Q: The target is a bacterial HigA family addiction module antidote protein: MAQQTKAKLDFIHPGEILALDFLEPMKITAYQLSKSIGIQQTRISEVIADKRGITADTALRLSRYFGNSAQFWMNLQVQYDLRIAQEKNADVYAQISTVSVA

The starting minibinder is: EPSYLDVFRDLAKKYRAAGMNDAQVKKESKKLFKENDPTFRAFSDKDQDVLLDHFLKILKKEEQ

A model of the two together, with the target as the first chain:
Amino acid sequence: MAQQTKAKLDFIHPGEILALDFLEPMKITAYQLSKSIGIQQTRISEVIADKRGITADTALRLSRYFGNSAQFWMNLQVQYDLRIAQEKNADVYAQISTVSVA
Amino acid sequence: EPSYLDVFRDLAKKYRAAGMNDAQVKKESKKLFKENDPTFRAFSDKDQDVLLDHFLKILKKEEQ
């Protein structure tokens, strides 16, 4: 349980959470969501397909619809972005020296 | 790869078999997610509760 939970969360795009933990179990389609929150269906489909990130505007709309905070959605996006950047460019970041405070 | 809801379903089955009611299932699931999942820990306490209440509602509807 703990190992599988950790493995899944290391690579989860916010769109996967939206699709699998919210839309699919509630039987809400991308079209229905698009109508309910006023976002173009193609943008929602791209978020669900991991091709588009969640913006602050989208996060605010989702939070109103699902009753959670916009920070919930933004935290998912931030963690995903940091994880992907770290995997892609770990050597680049490791070469940066921490500033010394006088 | 299981979703948070998939993991919650498995936990609820285990905890209910141990005699736990919905409030206890939520409390123990929250503890386990916080102990094992850095992403879940990053949610506010209120968002953690909202997410688990959401999962409880789904689970109860599926059982009806």

Where do they meet?

A: The binder's first, third and fourth helices and nearby loops face a mostly helical site that includes target Asp21, Phe22, Pro25 and Phe72. All structures and binding effects here are predicted, not measured.

Q: Binder Val50, in the fourth helix, rests against target Asn68. What does V50W do?

A: This candidate is expected to be a much stronger binder and becomes the parent, the basis for further mutations. Trp50 keeps that contact, reaches target Phe22, Phe66 and Gly67, and hydrogen-bonds to Gly67's backbone. Its broad ring probably covers surface that valine cannot reach.

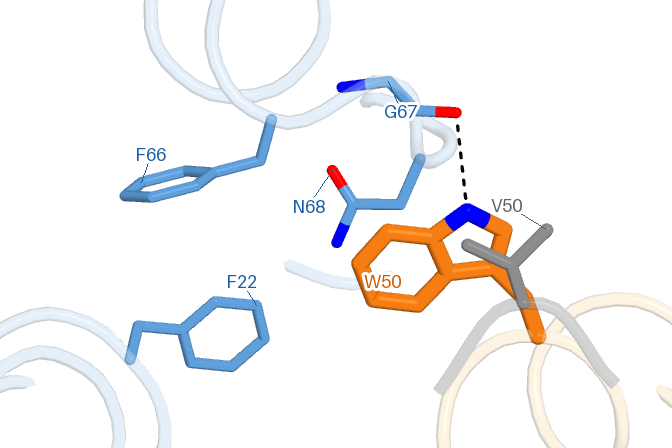
V50W beside target Phe22, Phe66, Gly67 and Asn68, with the old side chain gray, the new orange and the target residues blue. Only one of the repeated predictions is pictured each time, with dashes for its possible hydrogen bonds; some don't hold up in repeat predictions, and the text doesn't count them.

Q: And P2T, at a loop proline touching target Gln4?

A: Predicted binding hardly changes, so the parent stays. Thr2 makes no lasting contact, suggesting the proline's contact matters little.

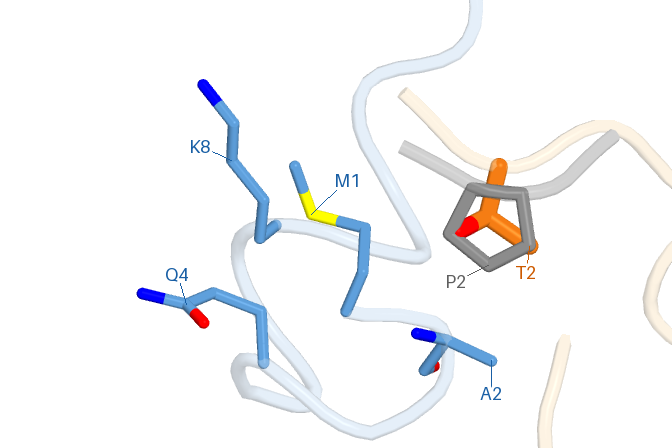
P2T near target Gln4 and Lys8.

Q: Binder Trp50 spans target Phe22 and Phe66 through Asn68. What about W50L?

A: A much weaker binder is expected. Leucine, like valine, touches only target Asn68, apparently lacking both the reach and the hydrogen-bond donor useful here.

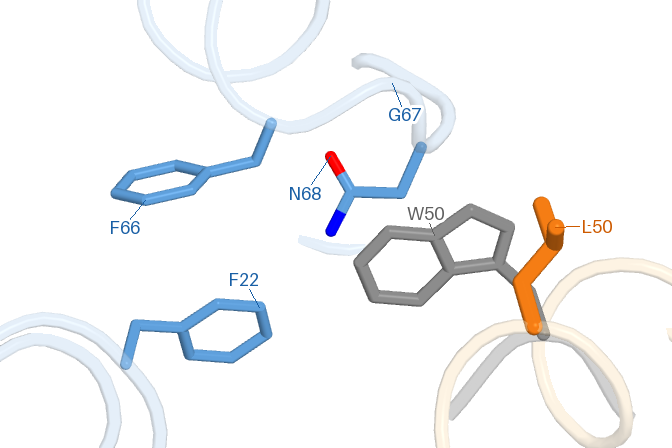
W50L with target Phe22, Phe66, Gly67 and Asn68.

Q: In the first helix, binder Tyr4 meets target Ile17 and makes a backbone hydrogen bond to target Asp21. How does Y4I fare?

A: It is expected to be a weaker binder. Ile4 keeps both interactions, so the contacts don't explain the loss.

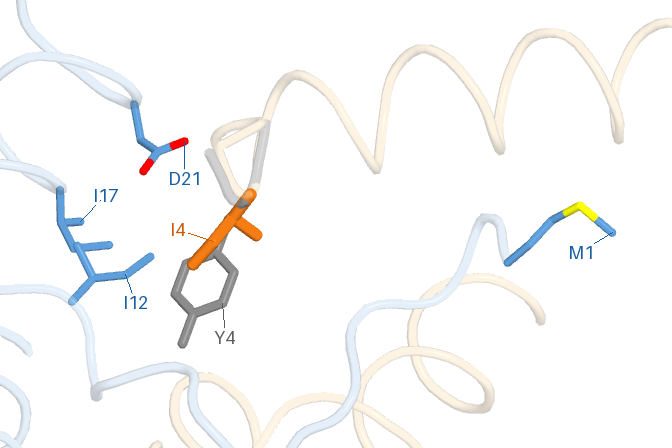
Y4I among target Ile12, Ile17 and Asp21.

Q: L51K changes a fourth-helix leucine lying against target Phe22 and Phe72. What follows?

A: The candidate is expected to bind much more weakly. Lys51 keeps only Phe72, the binder shifts, and its Tyr4 loses the bond to target Asp21. A charge probably sits poorly against these nonpolar rings.

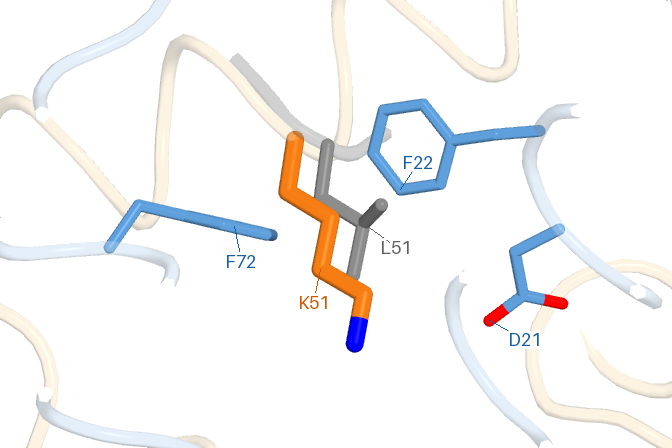
L51K beside target Phe22 and Phe72.

Q: Further along that helix, Ile58 sits against target Pro25. What about I58K?

A: Expect a much weaker binder, with no reliably predicted placement on the target. Lysine may be a poor partner for proline's nonpolar ring.

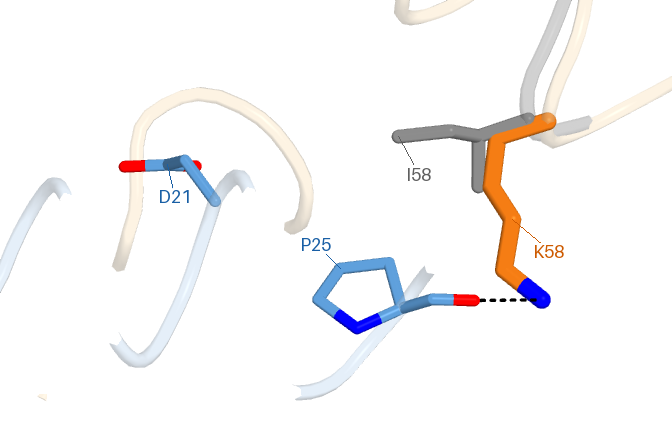
I58K near target Asp21 and Pro25.

Q: Binder Pro38, in the third helix, has no consistent target contact. Does P38A matter?

A: It is expected to bind about equally well. Ala38 gains a backbone hydrogen bond to target Asp10, without evident benefit, and is not kept.

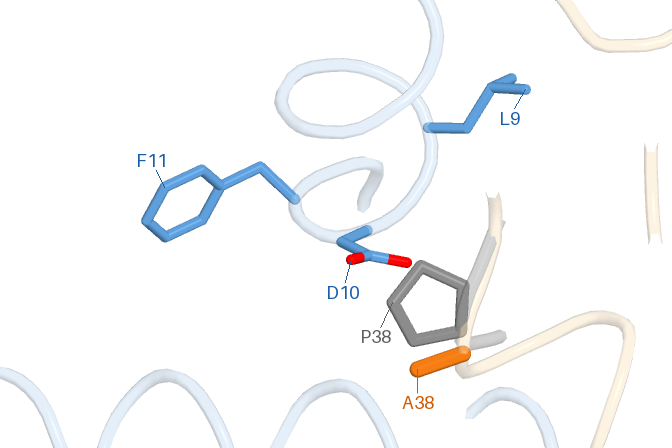
P38A with target Leu9, Asp10 and Phe11.

Q: And D37Q, at the neighboring loop residue that grazes target Leu9?

A: Predicted binding is similar, and the parent stays. Gln37 settles against Leu9, but the binder shifts and its Tyr4 leaves target Ile17, perhaps cancelling any gain.

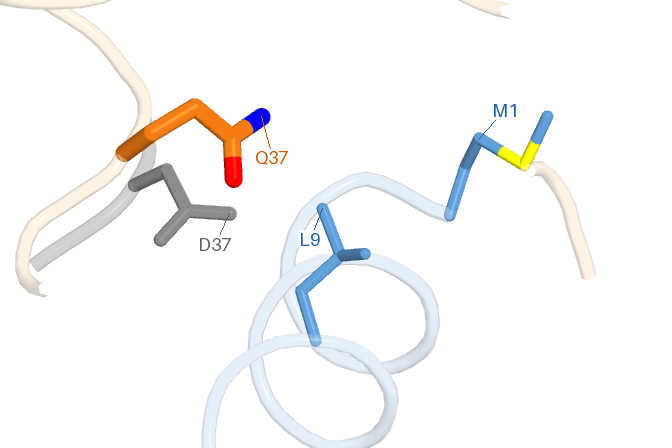
D37Q near target Met1 and Leu9.

Q: What if I58V shortens the isoleucine that touches target Pro25?

A: That is expected to give a weaker binder. Valine still reaches Pro25 but, being one carbon smaller, may cover it less well.

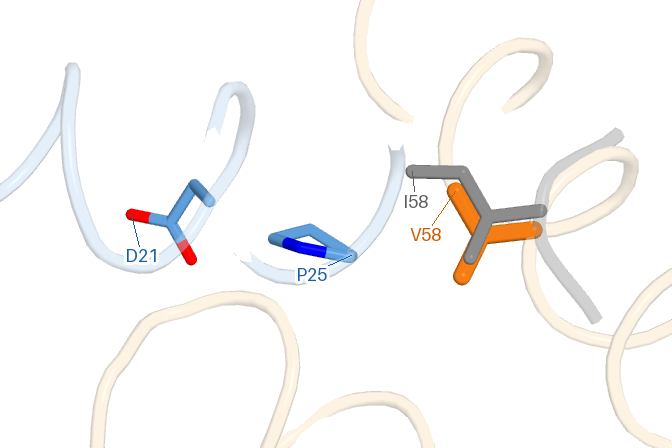
I58V beside target Asp21 and Pro25.

Q: Binder Pro2 touches target Gln4, and Leu51 meets target Phe22 and Phe72. In the fourth helix, binder Asp47 hydrogen-bonds to target Ser69 and also touches Phe72. What about P2A, D47N and L51E together?

A: The combination is expected to be a much weaker binder, and its placement is uncertain. A charge at position 51 is a plausible cause, given L51K, but the mutations cannot be separated.

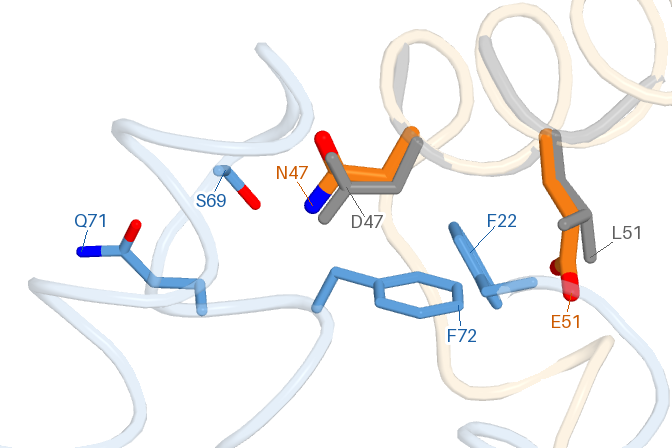
L51E and D47N, laid onto the parent's pose, near target Phe22, Ser69 and Phe72.

Q: Binder Tyr4 and Leu5 touch target Ile17 and Pro25 respectively, while Asp47 bonds to target Ser69. What do Y4R, L5A and D47E do?

A: This candidate is expected to bind far more weakly. Those interactions disappear, although backbone bonds to target Asp21 persist and Glu47 bonds to target Phe72's backbone. Lost nonpolar packing may contribute, but no single mutation can be blamed.

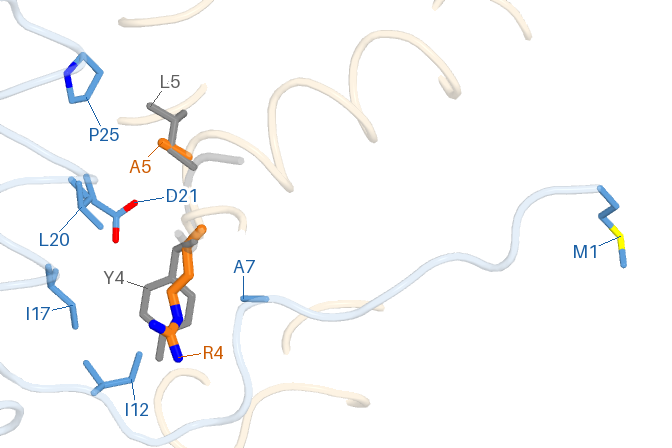
Y4R and L5A with target Ile17, Asp21 and Pro25.

Q: And D47I alone, replacing the aspartate that meets target Ser69 and Phe72?

A: A much weaker binder is predicted, with no dependable model of the complex. Isoleucine's side chain cannot hydrogen-bond, so a polar anchor is probably lost.

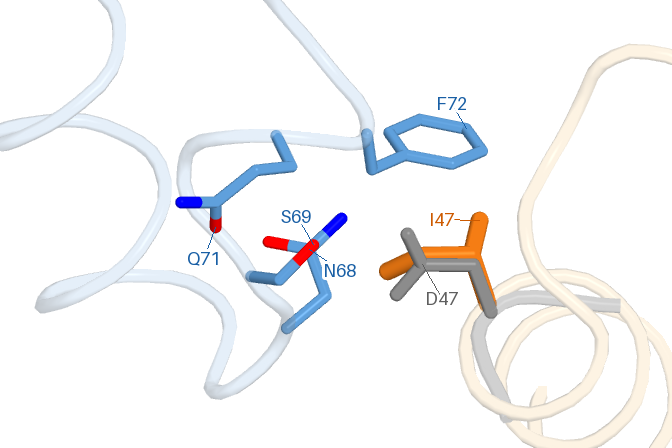
D47I, laid onto the parent's pose, near target Ser69 and Phe72.

Q: Binder Pro2 touches target Gln4, third-helix Ala42 touches target Gln79, and loop residue Phe43 meets target Phe72, Asn75 and Leu76. What about P2Y, A42Q and F43T?

A: Together they are expected to make a weaker binder. Tyr2 reaches target Lys8 and Gln42 hydrogen-bonds to Gln79, but Thr43 only brushes Phe72 and Asn75. Reduced packing there may outweigh the gains, though it isn't tested alone.

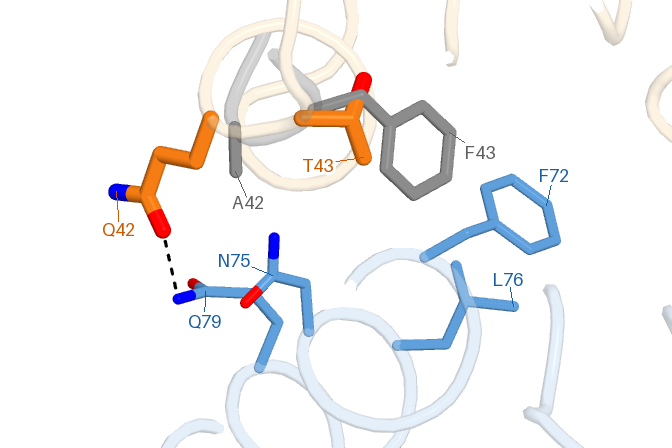
F43T and A42Q with target Phe72, Asn75, Leu76 and Gln79.

Q: Binder Thr39, in the third helix, leans on target Gln79. How does T39I compare?

A: It is expected to be a comparable binder and is not kept. The binder shifts, and Ile39 only skims target Leu76, Gln79 and Arg83, probably burying little surface.

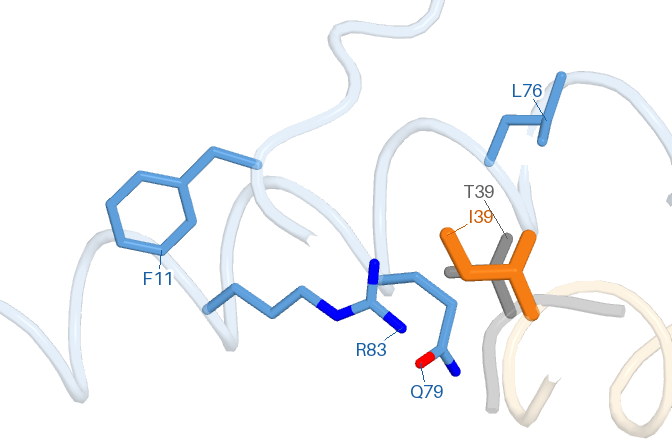
T39I near target Leu76, Gln79 and Arg83.

Q: And L32R, where a second-helix leucine grazes target Met1 and Ala2?

A: Little change in binding is predicted, so the parent stands. Arg32 finds no stable partner, suggesting a peripheral position.

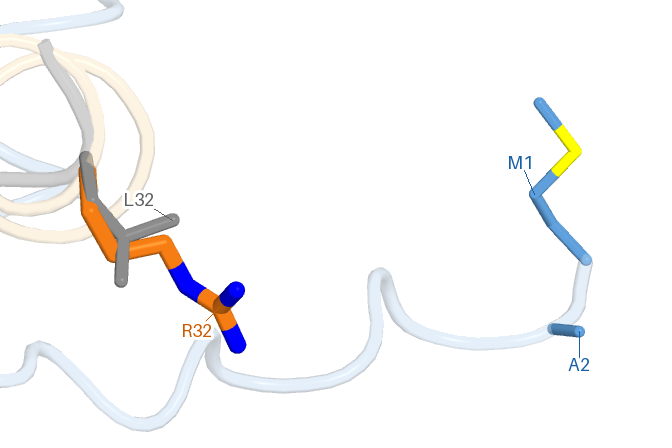
L32R near target Met1 and Ala2.

Q: What does F43L do to the loop residue lying on target Phe72, Asn75 and Leu76?

A: The candidate is expected to be a stronger binder and becomes the parent. Leu43 keeps Phe72 and Leu76, while binder Asp47 gains a hydrogen bond to Phe72's backbone. A smaller but still nonpolar side chain may let this region settle better.

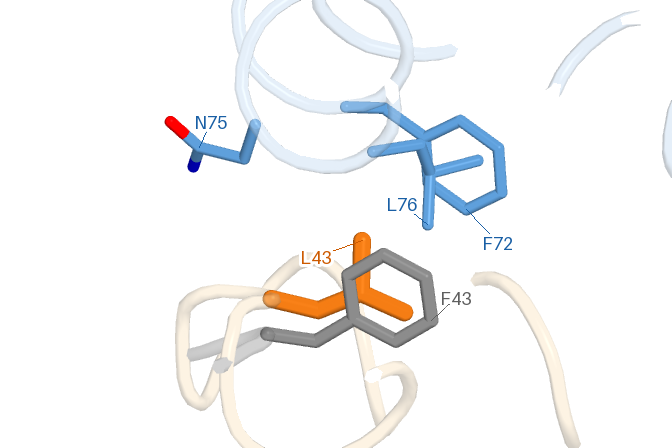
F43L beside target Phe72, Asn75 and Leu76.

Q: In this parent, Glu1 and Leu32 have no lasting target contacts, while Tyr4 touches target Ile12 and Ile17 and bonds through its backbone to target Asp21. What about E1S, Y4L and L32W?

A: A stronger binder is expected, and all three are kept. Leu4 retains Ile17 and the Asp21 bond, Ser1 and Trp32 make no consistent contact, and binder Pro38 gains a backbone hydrogen bond to target Gln79. Leucine suits helices better than isoleucine, which might explain the contrast with Y4I, but no one mutation can take the credit.

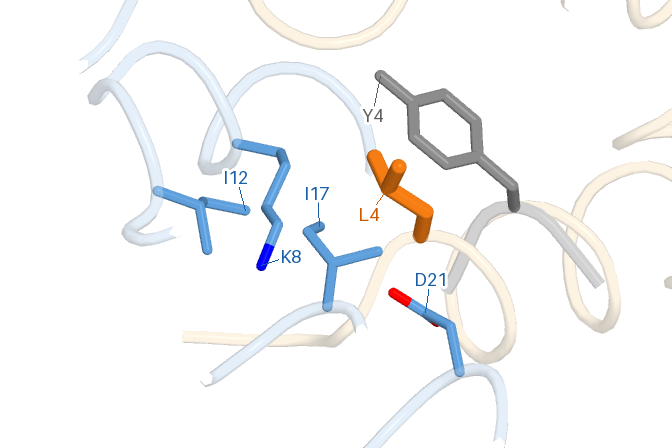
Y4L among target Ile12, Ile17 and Asp21.

Q: Which design comes out best overall?

A: That candidate, carrying E1S, Y4L, L32W, F43L and V50W, is expected to be a much stronger binder than the start. Its sequence is: SPSLLDVFRDLAKKYRAAGMNDAQVKKESKKWFKENDPTFRALSDKDQDWLLDHFLKILKKEEQ

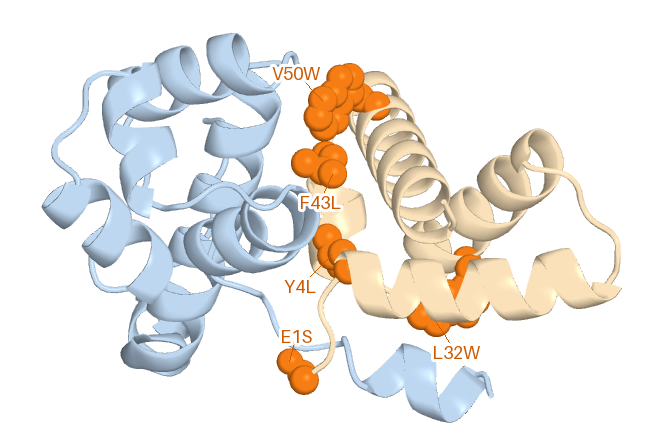
The final complex, with the target pale blue, the binder pale orange and side chains that differ from the start as orange spheres.

Q: What does this target want from a binder?

A: The predictions favor a fourth helix with tryptophan at 50 reaching target Phe22 and Gly67, leucine at 51 against target Phe22 and Phe72, isoleucine at 58 on target Pro25, and aspartate at 47 bonding to target Ser69. They prefer leucine to phenylalanine at binder position 43. The best design also holds target Asp21 through the backbone of positions 4 and 5, whose leucines cover target Ile17 and Pro25.

They disfavor lysine at 51 or 58, smaller side chains at 50 or 58, and isoleucine at 4 or 47. Single mutations at binder positions 2, 32, 37, 38 and 39 make little predicted difference.